The target is a lipocalin-like domain-containing protein from Actinomycetes: MRTELNRRSLLSRGGTLAPLVGLGLLGGATAATADTGDTAENRLGSPLLGTWAVKVTFDIPNRPGEDGLFAFTADRICLGTTTGAGHLSLGSWRPTTQGFEFTFRHFMYADDDGTYTGEVRVQQSGRFTSATTWTASGTGTAFDTQGNQVAVVQSATAGTRY

The starting binder is a nanobody, numbered sequentially along its chain: QLQLQESGPGLVKPSETLSLTCTVSGGSTSNSGYYWGWIRQPPGKGLEWIGHILLFAYTKYNPSLENRVTISVDTSKNQFSLKLSSVTAADTAVYYCARAKVISVDVTAENFPYRGQGTLVTVSS

Predicted complex (target, then binder):
């Protein structure tokens, strides 16, 4: 029951993974073109501002979900922590015509001695399902301490205002 | 301290599936900072890396074995498992479960210093 994401995101064994960075960016997309919903009015008036209790699920068989606490500020800051990633996640968010997007990074550490073992970079696209709830989905990409991409995980996040 | 213990049948018939389980204590299979892996040592030969799993599902296997190998994790039992299908006498070896930190860029048997005691599996009629 493995998702197709793992096969598509790993282009070769032992090779450097090449994300689809240049295609979208080389297409000349600017923040203004891609951000028709990303205006000061939409950001400052966003229902996303404030704090949220979240539940994170992964598209991986048998991987337990996580509970979390996220916050979004008017200055585009996204903050978070989860029961599976207790260290602070830091990133940014923006409004979109369909809802919002956020990205963040958090470091990974070994349980036994606290040694830094790499990081995860998360990107999610979301939509509101009520005044106090939303859903989002996207990817988490894990990197080792040498900067090599070692995993890609699809995940979904459900937010409830608190 | 971390302890890894292999379990499973010591004798497997040719063409059948070798199935081993590693029970982890003193550590957690839910920790995202570790590869959980299997290595083996055929009689009179060096260590051979079989494969590993990261984040419950991201697997990498030795190319010589990849069509026959499955590694999986059961976090509720704090265990991970090896299945090797269609075995032959060449698969007779001591099998070790092992752990490595995600700080290693090379995935070889030598990069898995935390190993169980090993279990001999003989493939024989």
């Amino acid at each position: 029951m493995r998702t197709e994401l793992n096969r598509r995101s790993l282009l070769s064994r032992g090779g450097t993974l090449a994300p689809l960075v240049g295609l979208g960016l080389l297409g000349g997309a600017t923040a203004a073109t891609a951000d028709t919903g990303d205006t000061a009015e939409n950001r400052l008036g966003s229902p996303l501002l404030g704090t949220w209790a979240v539940k994170v699920t992964f598209d991986i068989p048998n991987r337990p979900g996580e509970d979390g606490l996220f916050a979004f500020t008017a200055d585009r800051i996204c903050l978070g922590t989860t029961t599976g990633a207790g260290h602070l996640s830091l990133g940014s968010w923006r409004p979109t015509t369909q809802g919002f997007e956020f990205t963040f990074r958090h470091f990974m550490y070994a349980d036994d001695d606290g040694t830094y073992t790499g990081e995860v970079r998360v990107q999610q696209s979301g939509r509101f399902t009520s005044a106090t709830t939303w859903t989002a989905s996207g990817t988490g990409t894990a990197f080792d301490t040498q900067g090599n991409q070692v995993a890609v995980v699809q995940s979904a996040t459900a937010g409830t205002r608190y | 301290q971390l302890q890894l213990q292999e379990s499973g049948p010591g004798l497997v018939k040719p063409s059948e599936t070798l199935s081993l389980t590693c029970t982890v204590s003193g550590g957690s299979t839910s920790n995202s900072g570790y590869y959980w892996g299997w290595i083996r040592q055929p009689p009179g030969k060096g260590l051979e890396w079989i494969g590993h799993i990261l984040l419950f599902a991201y697997t990498k296997y030795n190319p010589s074995l990849e069509n026959r190998v499955t590694i999986s994790v059961d976090t509720s039992k704090n265990q991970f498992s090896l299945k090797l299908s269609s075995v032959t006498a060449a698969d007779t070896a001591v099998y070790y479960c092992a752990r490595a930190k995600v700080i290693s860029v090379d995935v070889t048997a030598e990069n898995f210093p935390y190993r169980g005691q090993g279990t001999l599996v003989t493939v024989s009629s």

All structures and binding effects described here are computed, not measured.

## Round 1

The starting binder has no reliable pose on the target, so its contacts are unknown. What does L55I+R99Q, in CDR2 and CDR3, do?

The variant is predicted to bind more weakly. It also lacks a reliable pose, leaving no contacts to explain why. The start remains the running best.

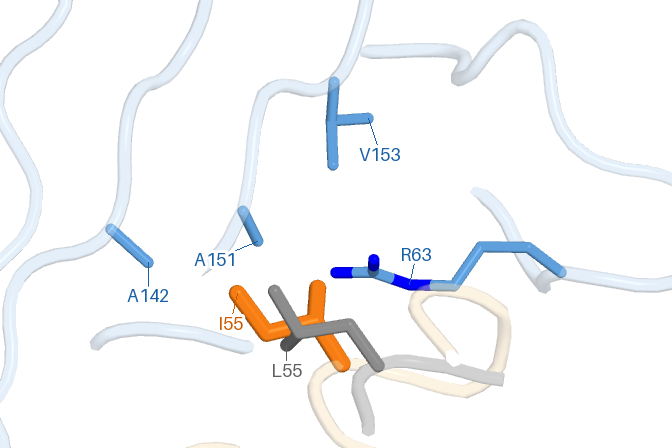
L55I near target Arg63, Ala142 and Val153, with the old side chain gray, the new one orange and target residues blue. These views use one predicted model apiece and draw its polar contacts as dashes; the discussion ignores those that don't recur across predictions.

## Round 2

With the contacts of binder Leu55 and Ile103 unknown, how does L55F+I103V fare?

It is predicted to bind more tightly and becomes the running best. Phe55 packs against target Met108, Ala142, Ala151 and Val153, while Val103 touches target Thr145 and makes a backbone hydrogen bond to it. The aromatic ring may anchor the binder on this nonpolar patch, though either substitution could contribute.

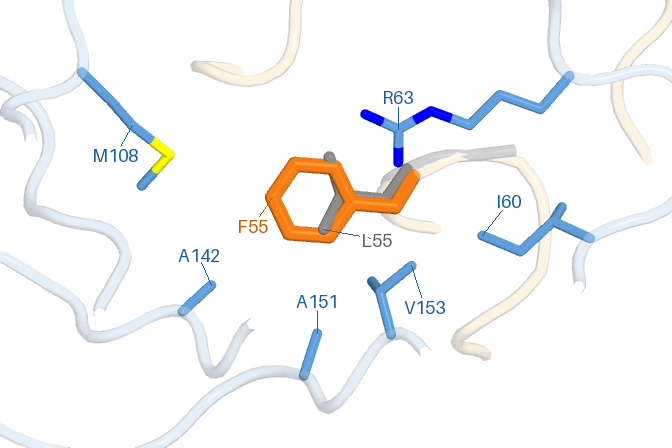
L55F among target Met108, Ala142, Ala151 and Val153.

## Round 3

Binder Tyr35 and Val102 graze the target around Val150, and binder Val103 meets target Thr145. What follows from Y35F+V102M+V103L?

Predicted binding weakens, and the pose becomes uncertain. The larger CDR3 side chains may fit poorly, or the tyrosine hydroxyl may matter.

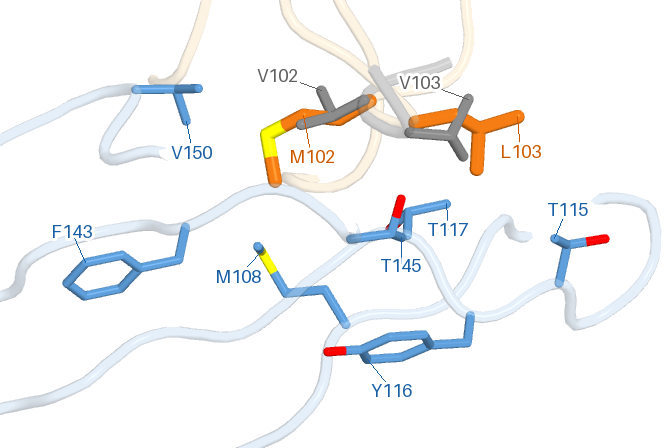
V102M+V103L near target Thr117, Thr145 and Val150.

## Round 4

Binder Ser30 has no stable contact, while Asn31 hydrogen-bonds to target Asp111. How does S30T+N31H compare?

This pair is predicted to bind more weakly, with no dependable pose. Histidine may fail to reproduce the smaller amide's hydrogen bond.

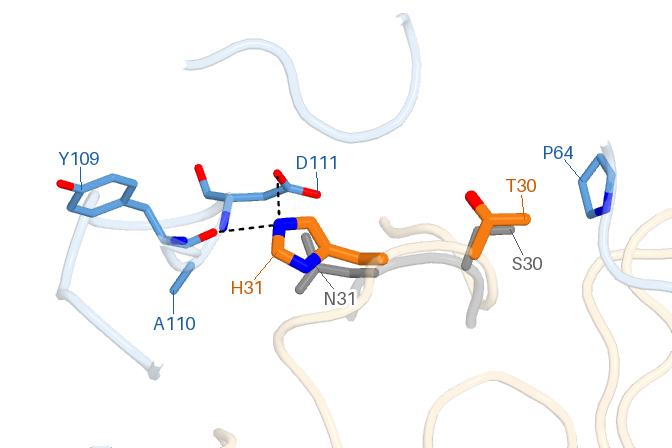
S30T+N31H near target Pro64, Tyr109 and Asp111.

## Round 5

Binder Asn31 bonds to target Asp111, and neighboring Ser32 brushes target Met108. What does N31H+S32Y do?

The variant is predicted to bind more weakly and cannot be placed reliably. N31H, shared with the previous round, is a plausible cause but is never tested alone.

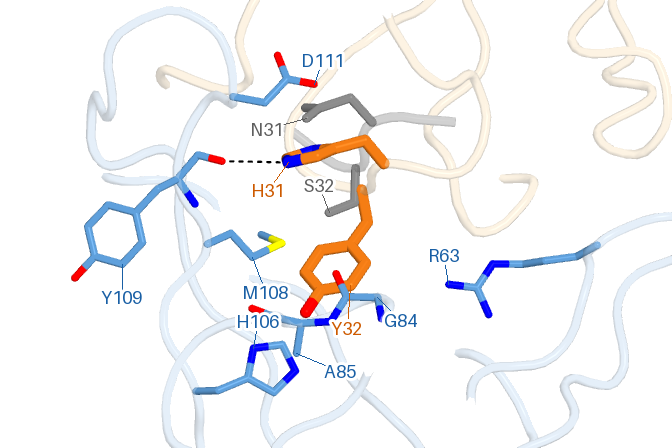
N31H+S32Y near target His106, Met108 and Asp111.

## Round 6

Binder Gly33 skims target Thr117. Binder Tyr58 lies against target Ile60 and the Ala151–Val153 strand, hydrogen-bonding to that strand's backbone. What comes of G33S+Y58N?

Weaker binding is predicted, without a clear pose. Asparagine probably cannot cover the strand as the tyrosine ring does.

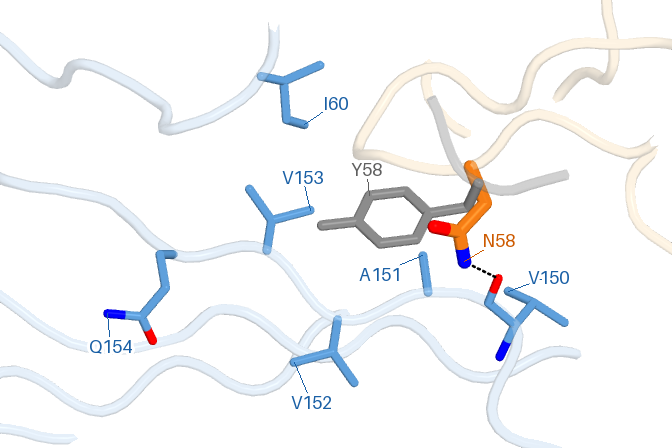
Y58N beside target Ile60, Ala151, Val152 and Val153.

## Round 7

Binder Phe55 and Tyr58 both rest on the patch containing target Ala151 and Val153. How does F55K+Y58I fare?

It is predicted to bind far more weakly, and its placement is uncertain. Removing both rings while bringing a charge to a nonpolar surface is probably costly.

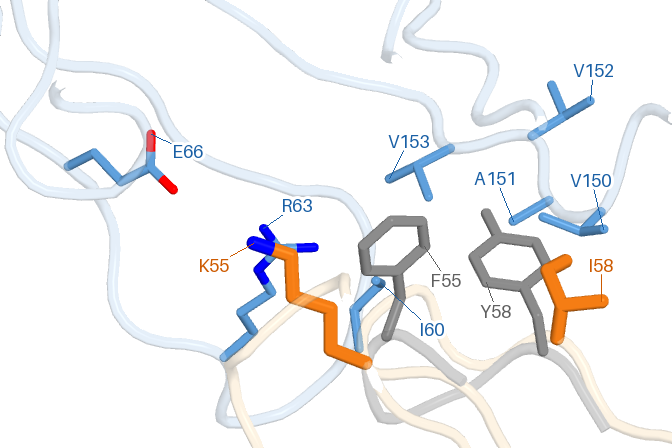
F55K+Y58I near target Ile60, Arg63 and Val153.

## Round 8

Binder Leu54 touches target Val150, and binder Ala57 touches target Ile60. What is the effect of L54R+A57S?

Predicted binding falls sharply, and no trustworthy pose emerges. Charged and polar side chains likely make poor partners for these hydrophobic residues.

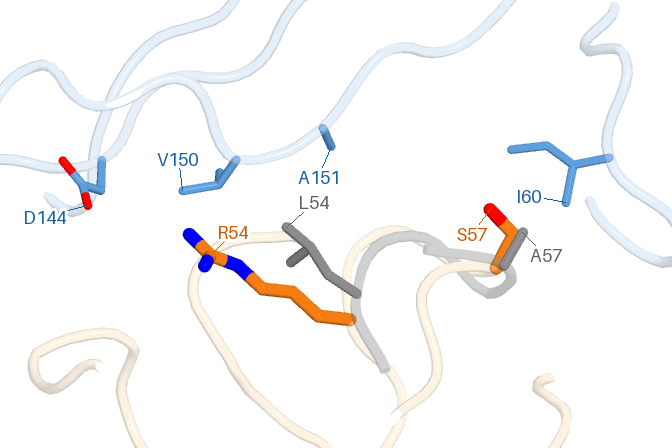
L54R+A57S near target Ile60, Asp144 and Val150.

## Round 9

Binder Asn31 contacts target Asp111, and Phe56 leans on target Arg63. Binder Val105 touches target Asn148 and makes a backbone hydrogen bond to target Asp144. What happens with N31H+F56S+V105A?

The variant is predicted to bind far more weakly. Contacts may suffer in all three loops, but without a reliable pose the cause stays open.

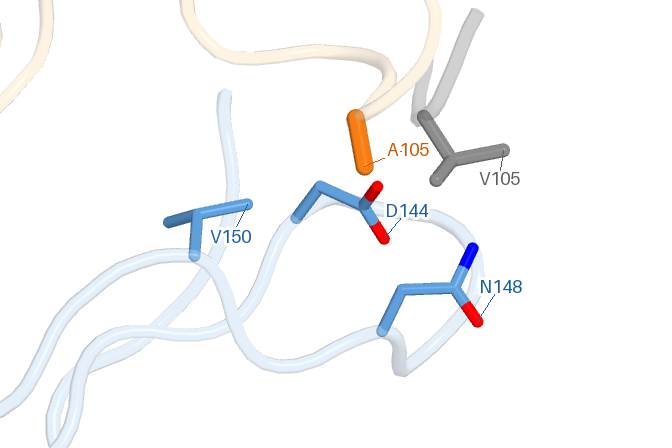
V105A near target Asp144, Asn148 and Val150.

## Round 10

Binder Asn31 and Tyr34 hydrogen-bond to target Asp111 and Asp112, respectively, while binder Phe55 occupies the nonpolar patch. How does N31L+Y34F+F55W compare?

Much weaker binding is predicted, with an unresolved pose. Leucine and phenylalanine cannot form those side-chain hydrogen bonds, and tryptophan may be too bulky for the patch.

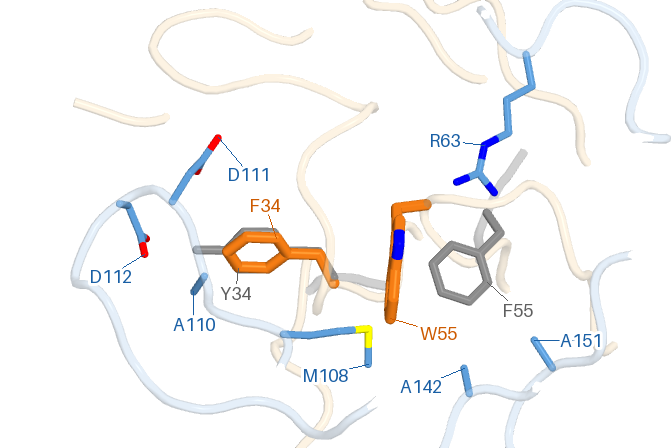
Y34F+F55W laid onto the running best's pose, near target Met108, Asp112 and Ala151.

## Round 11

Binder Asn31 bonds to target Asp111, while Gly33 and Tyr35 lightly touch target Thr117 and Val150, respectively. What does N31E+G33Y+Y35V do?

It is predicted to bind far more weakly and has no settled pose. The target's aspartates could repel glutamate, and a tyrosine may not fit in glycine's place.

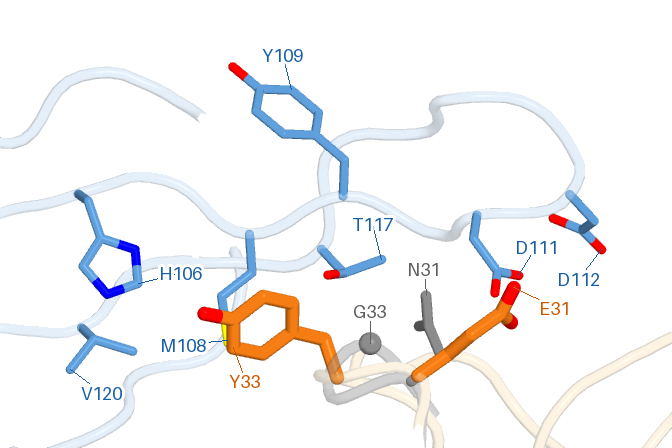
N31E+G33Y laid onto the running best's pose, near target Asp111, Asp112 and Thr117.

## Round 12

The running best still dates from round 2. Its Ser32 grazes target Met108, its Leu54 touches target Val150, and its Phe56 rests on target Arg63. What follows from S32Y+L54F+F56S?

The variant is predicted to bind more tightly and becomes the running best, in a shifted pose. Tyr32 hydrogen-bonds to target Glu66 and packs against target Gly84, His106, Met108 and Val120. Phe54 covers target Met108, Ala142, Val150 and Ala151, while Ser56 hydrogen-bonds to target Arg63.

Binder Phe55 trades target Ala142 and Ala151 for Phe58 and Ile60, and binder Asn31 loses its bond to target Asp111. Broader aromatic packing plausibly explains the gain. S32Y and F56S each appeared in an earlier losing combination with N31H, so their value may depend on the accompanying substitutions.

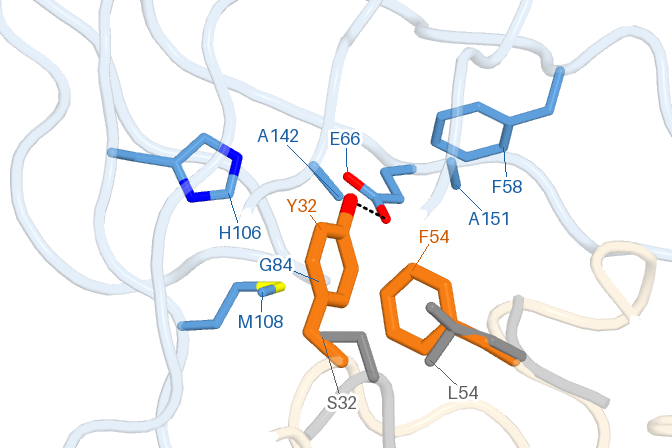
S32Y+L54F among target Glu66, His106, Met108 and Ala142.

## Round 13

Binder Ser30 now makes a backbone hydrogen bond to target Arg63, and binder Tyr58 still lines the target's Ala151–Val153 strand. How does S30Q+Y58L fare?

Predicted binding is weaker. Gln30 keeps the backbone bond and adds contact with target Pro64, but Leu58 reaches only target Ala151. Losing the tyrosine's packing and its hydrogen bond to the strand probably outweighs that addition.

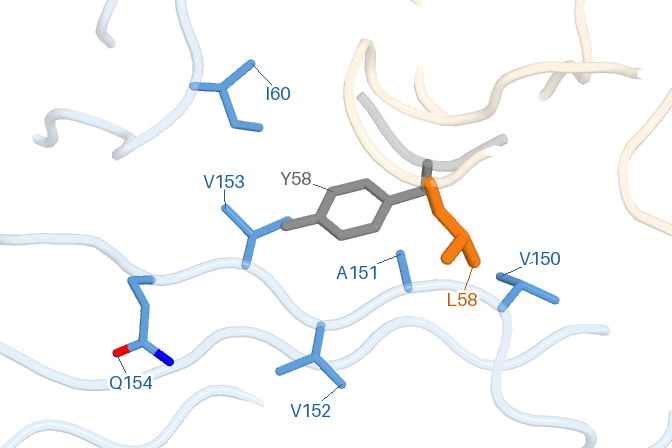
Y58L beside target Ala151, Val152 and Val153.

## Round 14

Binder Gly33 makes glancing contact with target Tyr109, Ala110 and Thr117, while binder Arg99 forms a salt bridge with target Asp112. What does G33S+R99N do?

Tighter binding is predicted, and both substitutions join the running best. Ser33 hydrogen-bonds to target Thr117 and the backbone of target Tyr109 and Ala110. Asn99 has no lasting contact, but binder Ser28 and Tyr34 gain hydrogen bonds to target Asp111.

This network may more than repay the lost salt bridge. It also hints that the loss with G33S in round 6 came from Y58N or the earlier pose.

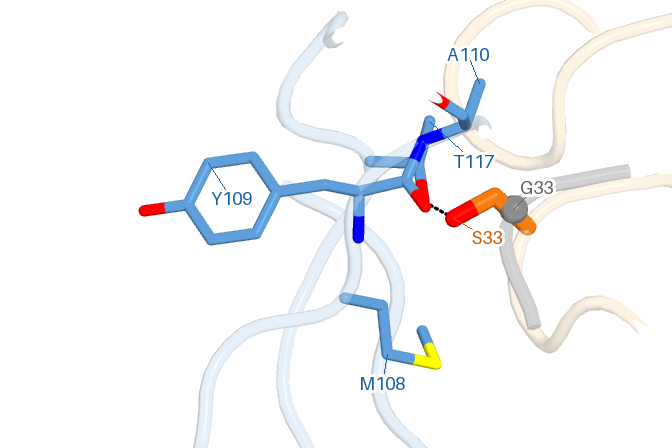
G33S beside target Tyr109, Ala110 and Thr117.

## Round 15

Binder Asn31 hydrogen-bonds to the backbone of target Tyr109, and binder Tyr34 bonds to target Asp111 and Asp112. What comes of N31V+Y34V?

This variant is predicted to bind far more weakly. Val31 merely touches target Asp111, and Val34 touches target Ala110. Both positions lose their hydrogen bonds, suggesting that this acidic loop needs polar partners.

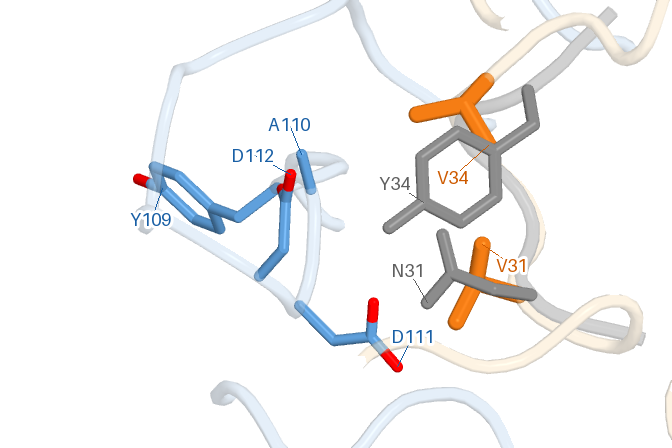
N31V+Y34V beside target Tyr109, Ala110, Asp111 and Asp112.

## Round 16

Binder Tyr58 covers target Ala151–Val153 and bonds to the backbone there, while binder Asn99 has no consistent partner. How does Y58N+N99R compare?

It is predicted to bind more weakly. Arg99 regains the salt bridge with target Asp112, but Asn58 touches only target Ala151, and binder Ser28 and Asn31 lose hydrogen bonds. Both reduced strand coverage and a disturbed CDR1 network may contribute.

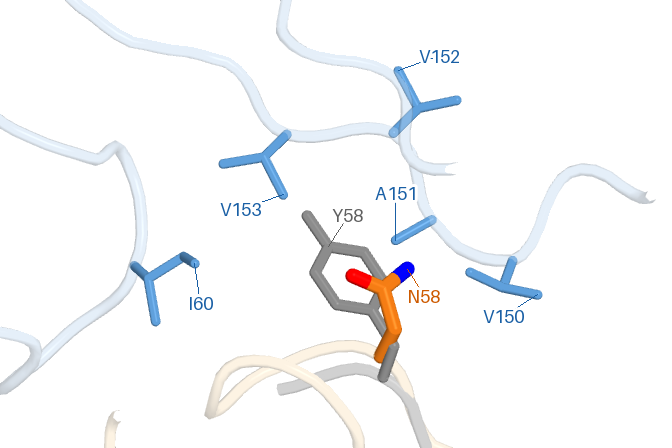
Y58N near target Ile60, Ala151, Val152 and Val153.

## What this target wants

The best design overall comes from round 14. It carries S32Y+G33S+L54F+L55F+F56S+R99N+I103V and is predicted to bind far more tightly than the start, with a confidently modelled interface.

Its sequence is: QLQLQESGPGLVKPSETLSLTCTVSGGSTSNYSYYWGWIRQPPGKGLEWIGHIFFSAYTKYNPSLENRVTISVDTSKNQFSLKLSSVTAADTAVYYCANAKVVSVDVTAENFPYRGQGTLVTVSS

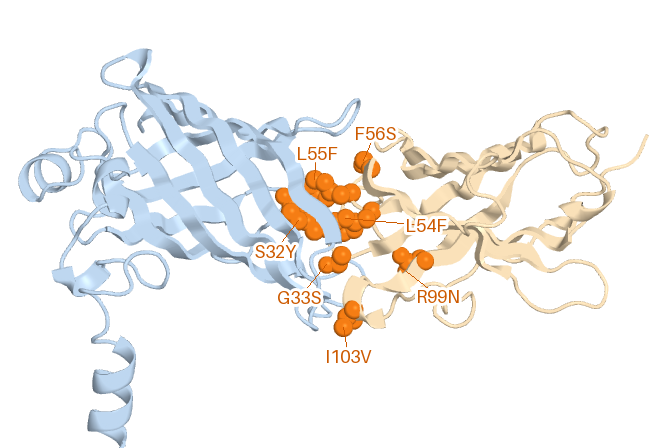
The final complex, with the target pale blue, the binder pale orange and side chains that differ from the start as orange spheres.

The predictions favor aromatic CDR2 side chains on the target's nonpolar surface. Binder Phe54 covers target Ala142, Val150 and Ala151, binder Phe55 meets target Phe58, Ile60 and Val153, and binder Tyr58 lines the Ala151–Val153 strand. Alongside them, the small, polar Ser56 bonds to target Arg63.

In CDR1, they favor hydrogen-bonding side chains: Tyr32 reaching target Glu66, and Asn31, a compact Ser33 and Tyr34 engaging target Tyr109–Asp112. Binder Lys101, never varied, adds salt bridges to target Asp112 and Asp113, whereas the one from binder position 99 appears dispensable.

They disfavor charges at binder positions 54 and 55, loss of the ring at 58, and replacement of Asn31 or Tyr34. Because every round combines substitutions, each of these preferences remains an inference.